Mutations at the interface of a nanobody and a Rhodococcus SnoaL-like protein

The target, a SnoaL-like domain-containing protein from an unclassified Rhodococcus, has the sequence: MMTVPSSVTRLEAAINSHNAEEIAACFSLDYVSEVPQYPVRNFIGRETVERNWTKLLARTPDLRARVLRSAINGGEVWSEWEMEGSTTDGAPAVIAGPVIWRTDADGLISWARFYLDPVTSDPTPLP

The binder is a nanobody of 113 residues, numbered sequentially along its chain, and starts as: DVQLVESGGGLVQPGGSLRLSCAASESISSIDFMAWYRQGPGEQRELVAVILDNETQIYADSVKGRFTISRDNAKNMVYLLMSNLRPEDTAVYYCNRYNKKPWGQGTQVTVSS

Backbone model:
Amino acid sequence: MMTVPSSVTRLEAAINSHNAEEIAACFSLDYVSEVPQYPVRNFIGRETVERNWTKLLARTPDLRARVLRSAINGGEVWSEWEMEGSTTDGAPAVIAGPVIWRTDADGLISWARFYLDPVTSDPTPLP
Amino acid sequence: DVQLVESGGGLVQPGGSLRLSCAASESISSIDFMAWYRQGPGEQRELVAVILDNETQIYADSVKGRFTISRDNAKNMVYLLMSNLRPEDTAVYYCNRYNKKPWGQGTQVTVSS
């Protein structure tokens, strides 16, 4: 019987509550965010978490998230996410990918590498 | 325990530059996070910059574009190059392993005309 790390279940529930303050509360005050595929998006701080999620939730008011699987490796929490919803103009929005993080002594996410990316709804097949 | 000693602070005019130094008592090459924090008068300590073991640099919005964190593993040193300094950068600056006790004495930076 696999136990999902509490930081994962807490963040999943917070996202599905559509409350950016609750989402930000899953993160430490001085949270460090890496976005390895787009390093210009790296940032520090819980305040920026709240700001970013406020924008995402406004753009996708029906967004729902689920964790497909998770694991613990050497003090790191690995999780695979899928998020689905619709933009305000009715277009489908899908965001997916893994996230890797560490928690502080209070159980808050203190550092994460986010590999979440929009999923193309009609991709070009490889040649 | 790694001992960290900050130095390089001082009085500087707005628009000026300073380089802060952090000397570590042990090798820092395997330490995941090295960081600079600051605490202004009457304020809480805030994280300003982080350098990861892969040398990725991440900054608070308030200093992005003006401050540069770096490390020299051969000398066990971490640096903060501060440029275009403003009065609101006035603070005691601390080097740390990402919010790990104990904190050092820090080094005072005062930006005043």

The target site comprises strand residues V32, S33, E34, R102, D104, S110, W111 and R113, loop residues S28, L29, D30, N42, F43 and I44, and the helical R51. In the starting design, binder D32 and D61 form salt bridges with target R102 and R51. Binder F33 lies against target W111, L47 against D30 and I44, L52 against E34, and I58 against N42, F43 and I44. Binder Y98 reaches target D30, V32 and S110. All structures and outcomes here are computed predictions, with no laboratory measurement behind them.

The first candidate changes I to S at position 31 in CDR1 and N to P at position 54 in CDR2. I31 has no stable target contact, and N54 only grazes target E34 and R113. The pair is predicted to be advantageous and is carried forward. Neither new residue holds a contact. Binder V50 meets target V32, but binder D32 loses its salt bridge and D53 approaches the like-charged target E34. These contacts do not explain the gain, and neither mutation can be credited alone.

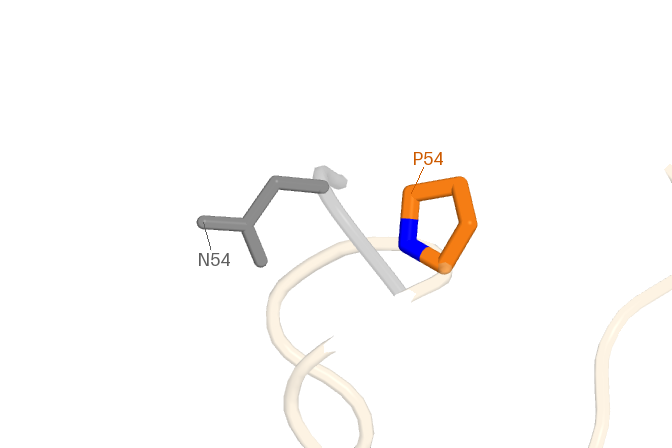
N to P at position 54, with the old binder laid onto the new pose, old side chain gray and new orange, and no target residue (blue in close-ups) near enough to draw. Each close-up shows one of several predicted models, with close polar atoms joined by dashes; only those that persist from model to model count as bonds in the text.

The next mutation is Y to L at position 98 in CDR3. The tyrosine hydrogen-bonds to the backbone of target D30 and S110 and rests against V32 and S110. Leucine is predicted to be tolerated but brings no gain, so it is not kept. It retains only the V32 contact. Meanwhile, binder S31 and F33 engage target R102 and binder L52 reaches W111, which may offset the lost hydrogen bonds.

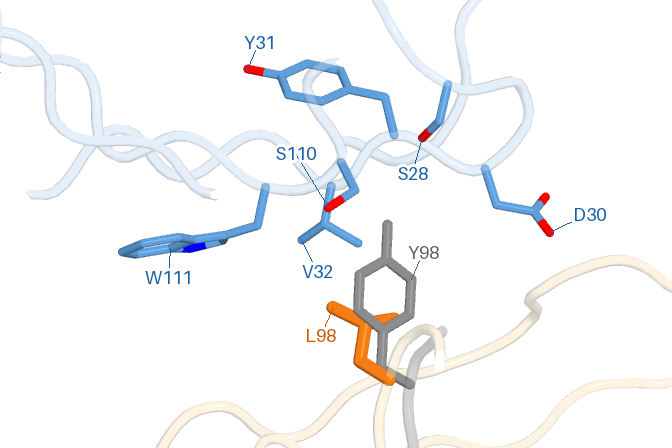
Y to L at position 98, beside target D30, V32 and S110.

The same tyrosine, with its two backbone partners, is then changed from Y to H at position 98. This candidate ranks higher and becomes the best design so far. Histidine keeps the bond to the target D30 backbone and the packing against V32 and S110. Binder Y37 gains a hydrogen bond to D30 as L47 loses one. Binder S31 makes a backbone hydrogen bond to target R102, and F33 packs against that arginine. Since leucine also brought the R102 contacts, the advantage more likely lies in a compact polar ring that suits the surroundings of D30.

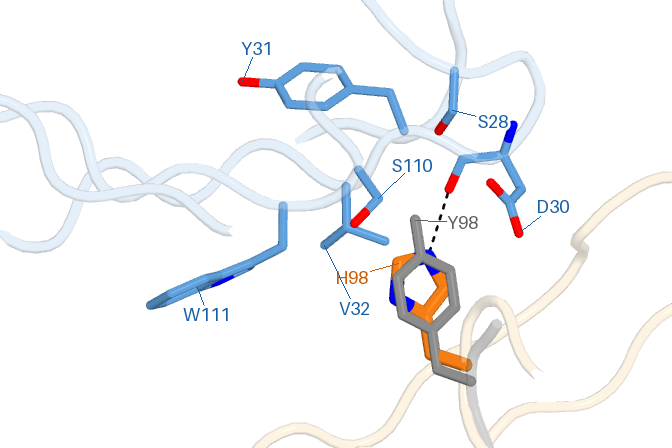
Y to H at position 98, beside target D30, V32 and S110.

Another candidate combines F to R at position 33 with T to H at position 56. Binder F33 lies against target R102 and W111, while T56 skims E34 and N42. Predicted binding is much weaker. R33 stays against W111 and forms a salt bridge with target E34, and binder D61 pairs with R51, but H56 holds no contact and both F33's packing and S31's bond to R102 disappear. A positive charge may sit poorly beside R102, although the histidine could share the blame.

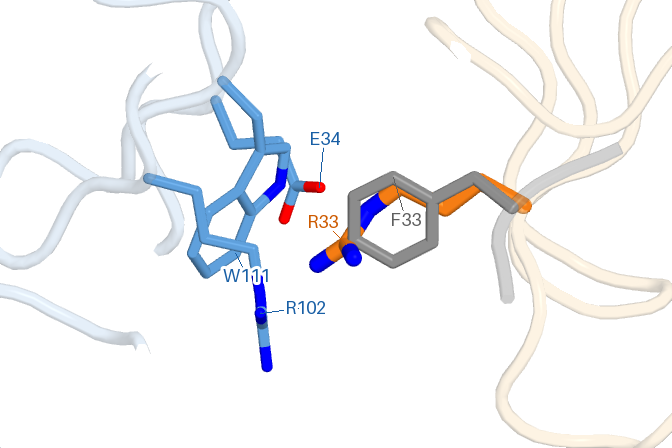
F to R at position 33, with target E34, R102 and W111.

Q to R at position 57 alters a CDR2 residue with no lasting target contact. The candidate ranks about level with the best design so far and is not adopted. Arginine finds no partner either, which probably explains the indifference. Elsewhere, the salt bridge from binder D61 to target R51 appears and the bond from binder S31 to R102 is lost.

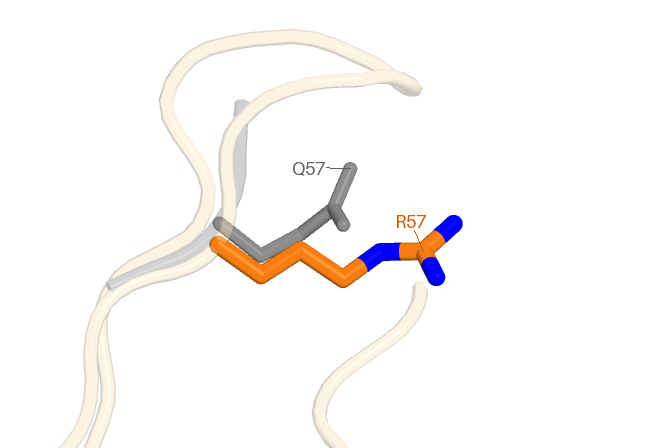
Q to R at position 57, with no target residue close enough to draw.

L to I at position 52 reshapes a CDR2 side chain that rests against target E34. It is predicted to be tolerated, with no advantage, and leucine stays. Isoleucine makes the same contact, suggesting that either of these similarly sized hydrophobic residues can serve.

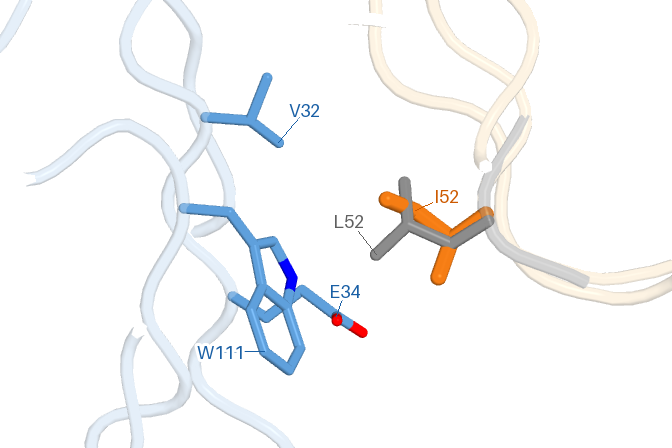
L to I at position 52, with target V32, E34 and W111.

Farther along CDR2 comes I to F at position 58, where isoleucine sits against the target loop of N42, F43 and I44. This candidate is predicted to bind far worse. The ring keeps N42 and I44 and reaches strand residues V32, S33 and E34, but loses F43. Touching more residues need not mean fitting better, and the bulky, flat ring probably seats badly against the loop.

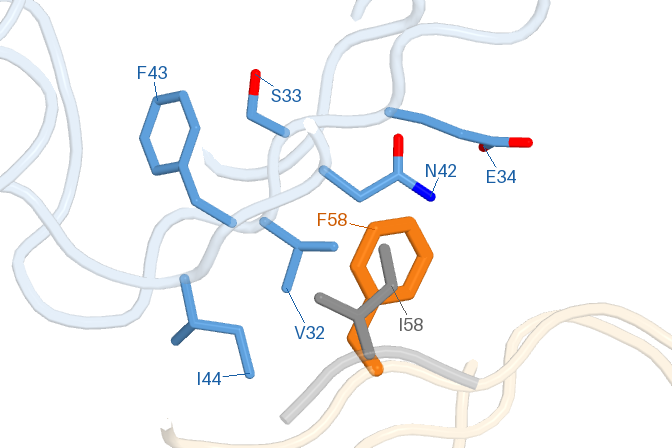
I to F at position 58, among target V32, S33, E34, N42, F43 and I44.

I to T at position 58 is then paired with Y to M at position 59, replacing the isoleucine on the target loop and a tyrosine that just brushes target I44. The pair ranks far lower. No reliable bound arrangement is predicted, so new contacts cannot be described. Threonine is branched like isoleucine but smaller and polar, and may supply too little hydrophobic surface, though its effect cannot be separated from that of methionine.

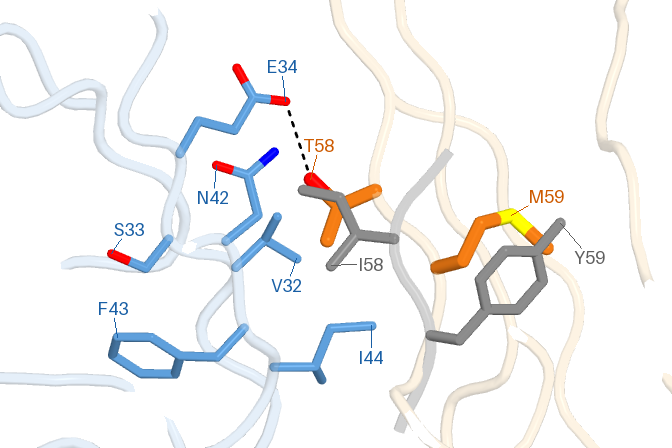
I to T at position 58 and Y to M at position 59, near target N42, F43 and I44.

I to H at position 58 puts a polar ring in place of the side chain lying on target N42, F43 and I44. Predicted binding is weaker. Histidine hydrogen-bonds to target E34 and contacts V32 and N42, but leaves F43 and I44. Binder L52 trades E34 for W111, and binder N99 reaches D104. The new bond apparently does not repay the lost loop packing.

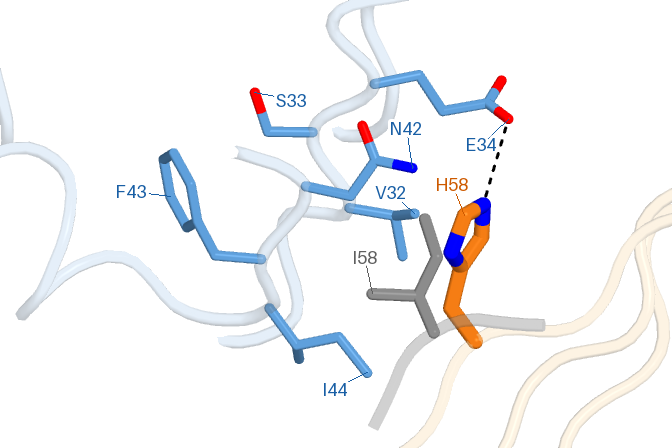
I to H at position 58, with target V32, E34, N42, F43 and I44.

In CDR3, H to Y at position 98 is combined with K to S at position 101. H98 contacts target D30, V32 and S110, whereas K101 has no steady partner. The combination is predicted to diminish binding. Tyrosine regains its bond to the S110 backbone, and S101 makes no stable contact. However, binder Y37 loses its hold on target D30, and binder N99 loses a hydrogen bond to the same aspartate. This fits the idea that histidine better accommodates the contacts around D30, although serine may also contribute.

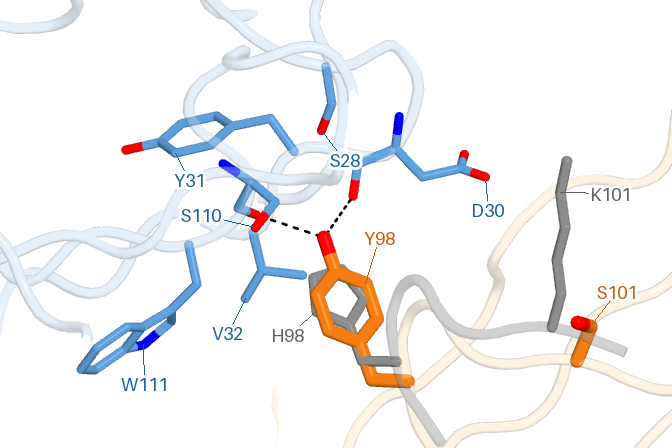
H to Y at position 98 and K to S at position 101, with target D30, V32 and S110.

N to Y at position 99 enlarges a residue that hydrogen-bonds to target D30 and packs against D30 and S110. The candidate ranks lower. Tyrosine keeps that packing and adds a hydrogen bond to target S28, but its bond to D30 now goes to the backbone, and binder Y37 no longer packs against D30. Binder T56 and I58 pick up target E34. Despite these additions, the small amide seems better matched to the aspartate.

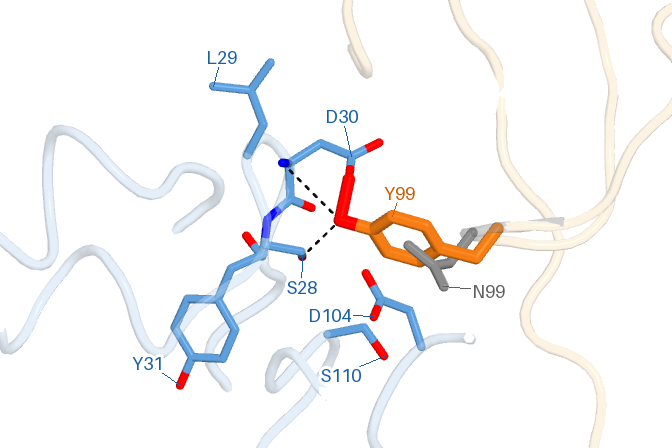
N to Y at position 99, with target S28, D30 and S110.

I to G at position 58 removes the side chain that meets target N42, F43 and I44. The mutation is predicted to be severely damaging, and the binder has no dependable modelled placement. Glycine offers no side-chain packing and loosens the backbone, and either effect could unseat this part of the interface.

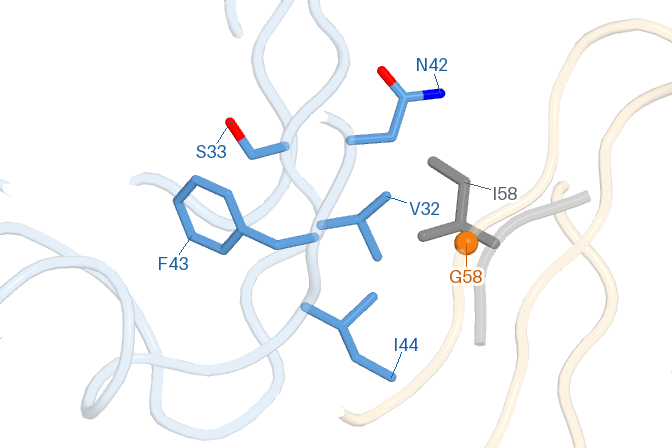
I to G at position 58, near target N42, F43 and I44.

E to P at position 55 changes a CDR2 residue without a stable target contact, immediately after binder P54. It is predicted to boost binding and joins the best design so far. Proline makes no steady contact itself, but binder L52 now also packs against target V32 and W111. Consecutive prolines may hold the loop in a shape that presents L52 well, and removing a negative charge from a loop facing target E34 may also help.

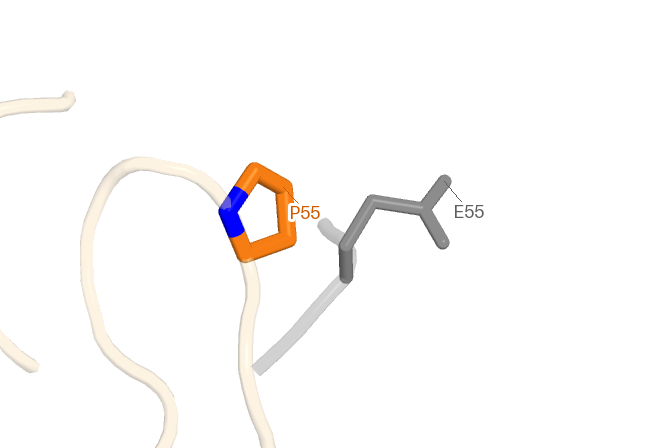
E to P at position 55, with the old binder laid onto the new pose and no target residue close enough to draw.

Y to L at position 59 replaces the tyrosine that lightly touches target I44. This candidate is predicted to bind worse. Leucine touches I44 just as lightly, but binder L52 loses target V32 and W111. The cost thus appears indirect, perhaps arising from a shift in CDR2.

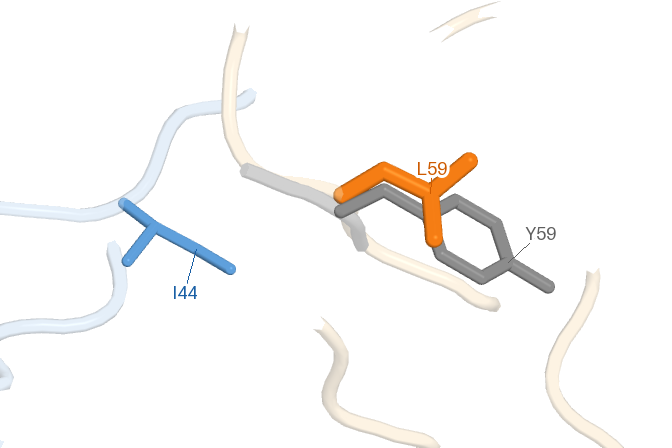
Y to L at position 59, beside target I44.

Y to H at position 59 tests another ring at the same glancing contact with target I44. It is predicted to be tolerated without improvement, so tyrosine remains. Histidine still grazes I44, and the other contacts hold. Taken with the leucine result, this suggests that a flat ring here helps support CDR2.

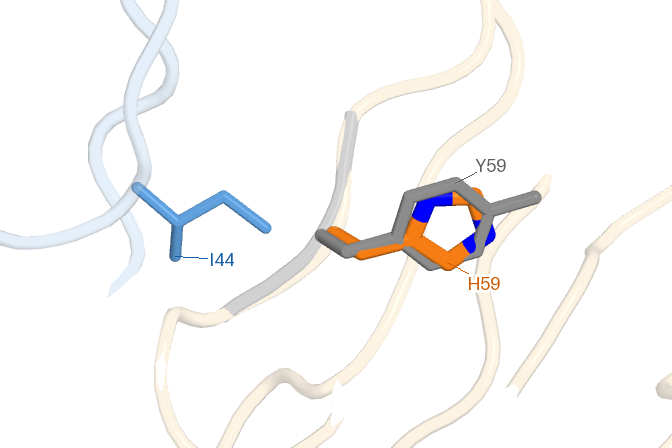
Y to H at position 59, beside target I44.

I to Q at position 58 replaces an isoleucine that now contacts target E34 as well as N42, F43 and I44. Predicted binding is far weaker. Glutamine hydrogen-bonds to the backbone of target S33 and F43 but packs only against N42. Binder S31 and F33 lose target R102, and L52 loses W111. As with histidine, polar bonds seem a poor substitute for isoleucine's close fit.

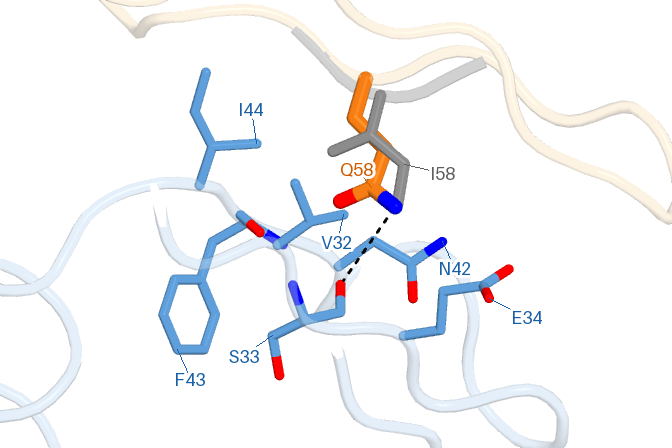
I to Q at position 58, with target S33, E34, N42, F43 and I44.

F to I at position 33 is tried together with L to E at position 52. Binder F33 rests on target R102 and W111, and L52 on V32, E34 and W111. The candidate ranks much lower. I33 keeps only W111, while E52 loses the leucine's packing and sits close to the negative target E34. Binder S31 also loses its bond to R102, and N99 its packing against D30. Charge repulsion and loss of the aromatic ring are both plausible causes that this pair cannot separate.

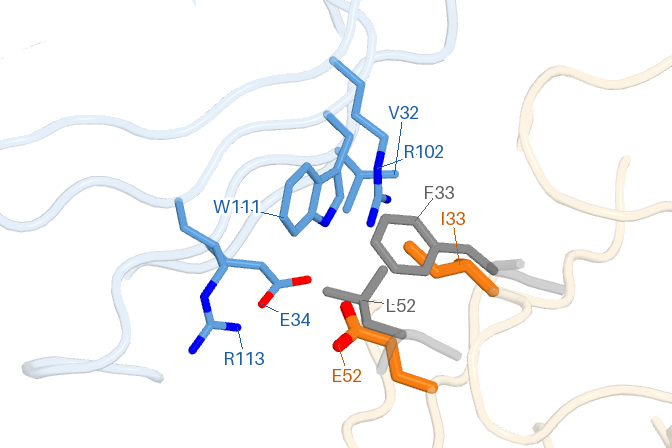
L to E at position 52 and F to I at position 33, with target V32, E34, R102 and W111.

I to F at position 58 returns, this time with P55 present and the isoleucine against target E34, N42, F43 and I44. It is predicted to be strongly damaging here too. The ring reaches target V32 but again misses F43, while binder L52 loses V32 and W111 and binder N99 loses its bond to D30. The repeat suggests a mismatch of shape that the altered CDR2 does not relieve.

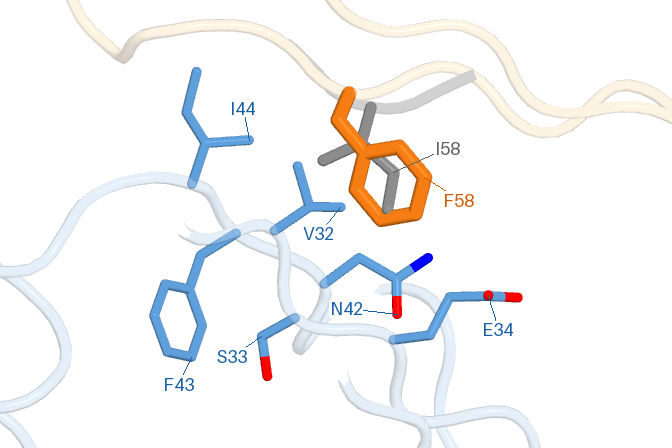
I to F at position 58, with target V32, E34, N42, F43 and I44.

The best design overall carries I to S at position 31, N to P at position 54, E to P at position 55 and Y to H at position 98. It ranks far higher than the start, and its interface is predicted with confidence. Its sequence is: DVQLVESGGGLVQPGGSLRLSCAASESISSSDFMAWYRQGPGEQRELVAVILDPPTQIYADSVKGRFTISRDNAKNMVYLLMSNLRPEDTAVYYCNRHNKKPWGQGTQVTVSS

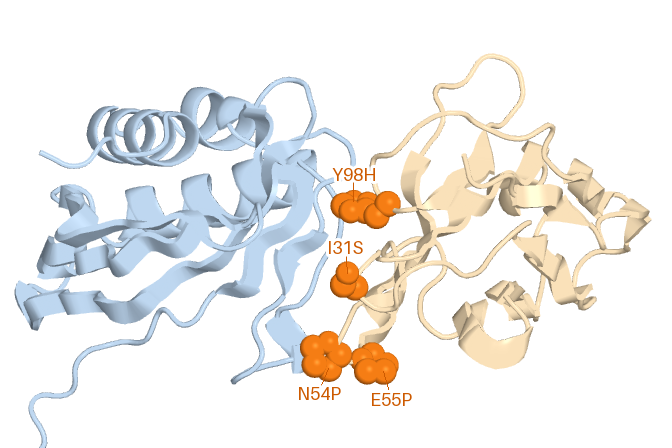
The whole final complex, with the target pale blue, the binder pale orange and side chains that differ from the start as orange spheres.

For this target, the predictions most clearly favor isoleucine at binder position 58, against target E34, N42, F43 and I44. Aromatic, polar and glycine replacements all rank lower. Around target D30, they favor compact hydrogen-bonding residues, H98 and N99, supported by framework Y37 and L47. Across target V32, E34, R102 and W111, they favor uncharged packing from binder V50, a leucine or similar residue at 52, and F33, with S31 bonding to R102 through the backbone. The preference for F33 rests only on paired mutations.

Away from the main contacts, the predictions favor proline at binder position 55, alongside P54, and a ring at 59, while 57 accepts arginine. They argue against tyrosine at 99 and, less certainly, against a positive charge at 33 or a negative one at 52. Above all, they disfavor trading well-fitted packing for an extra hydrogen bond or salt bridge.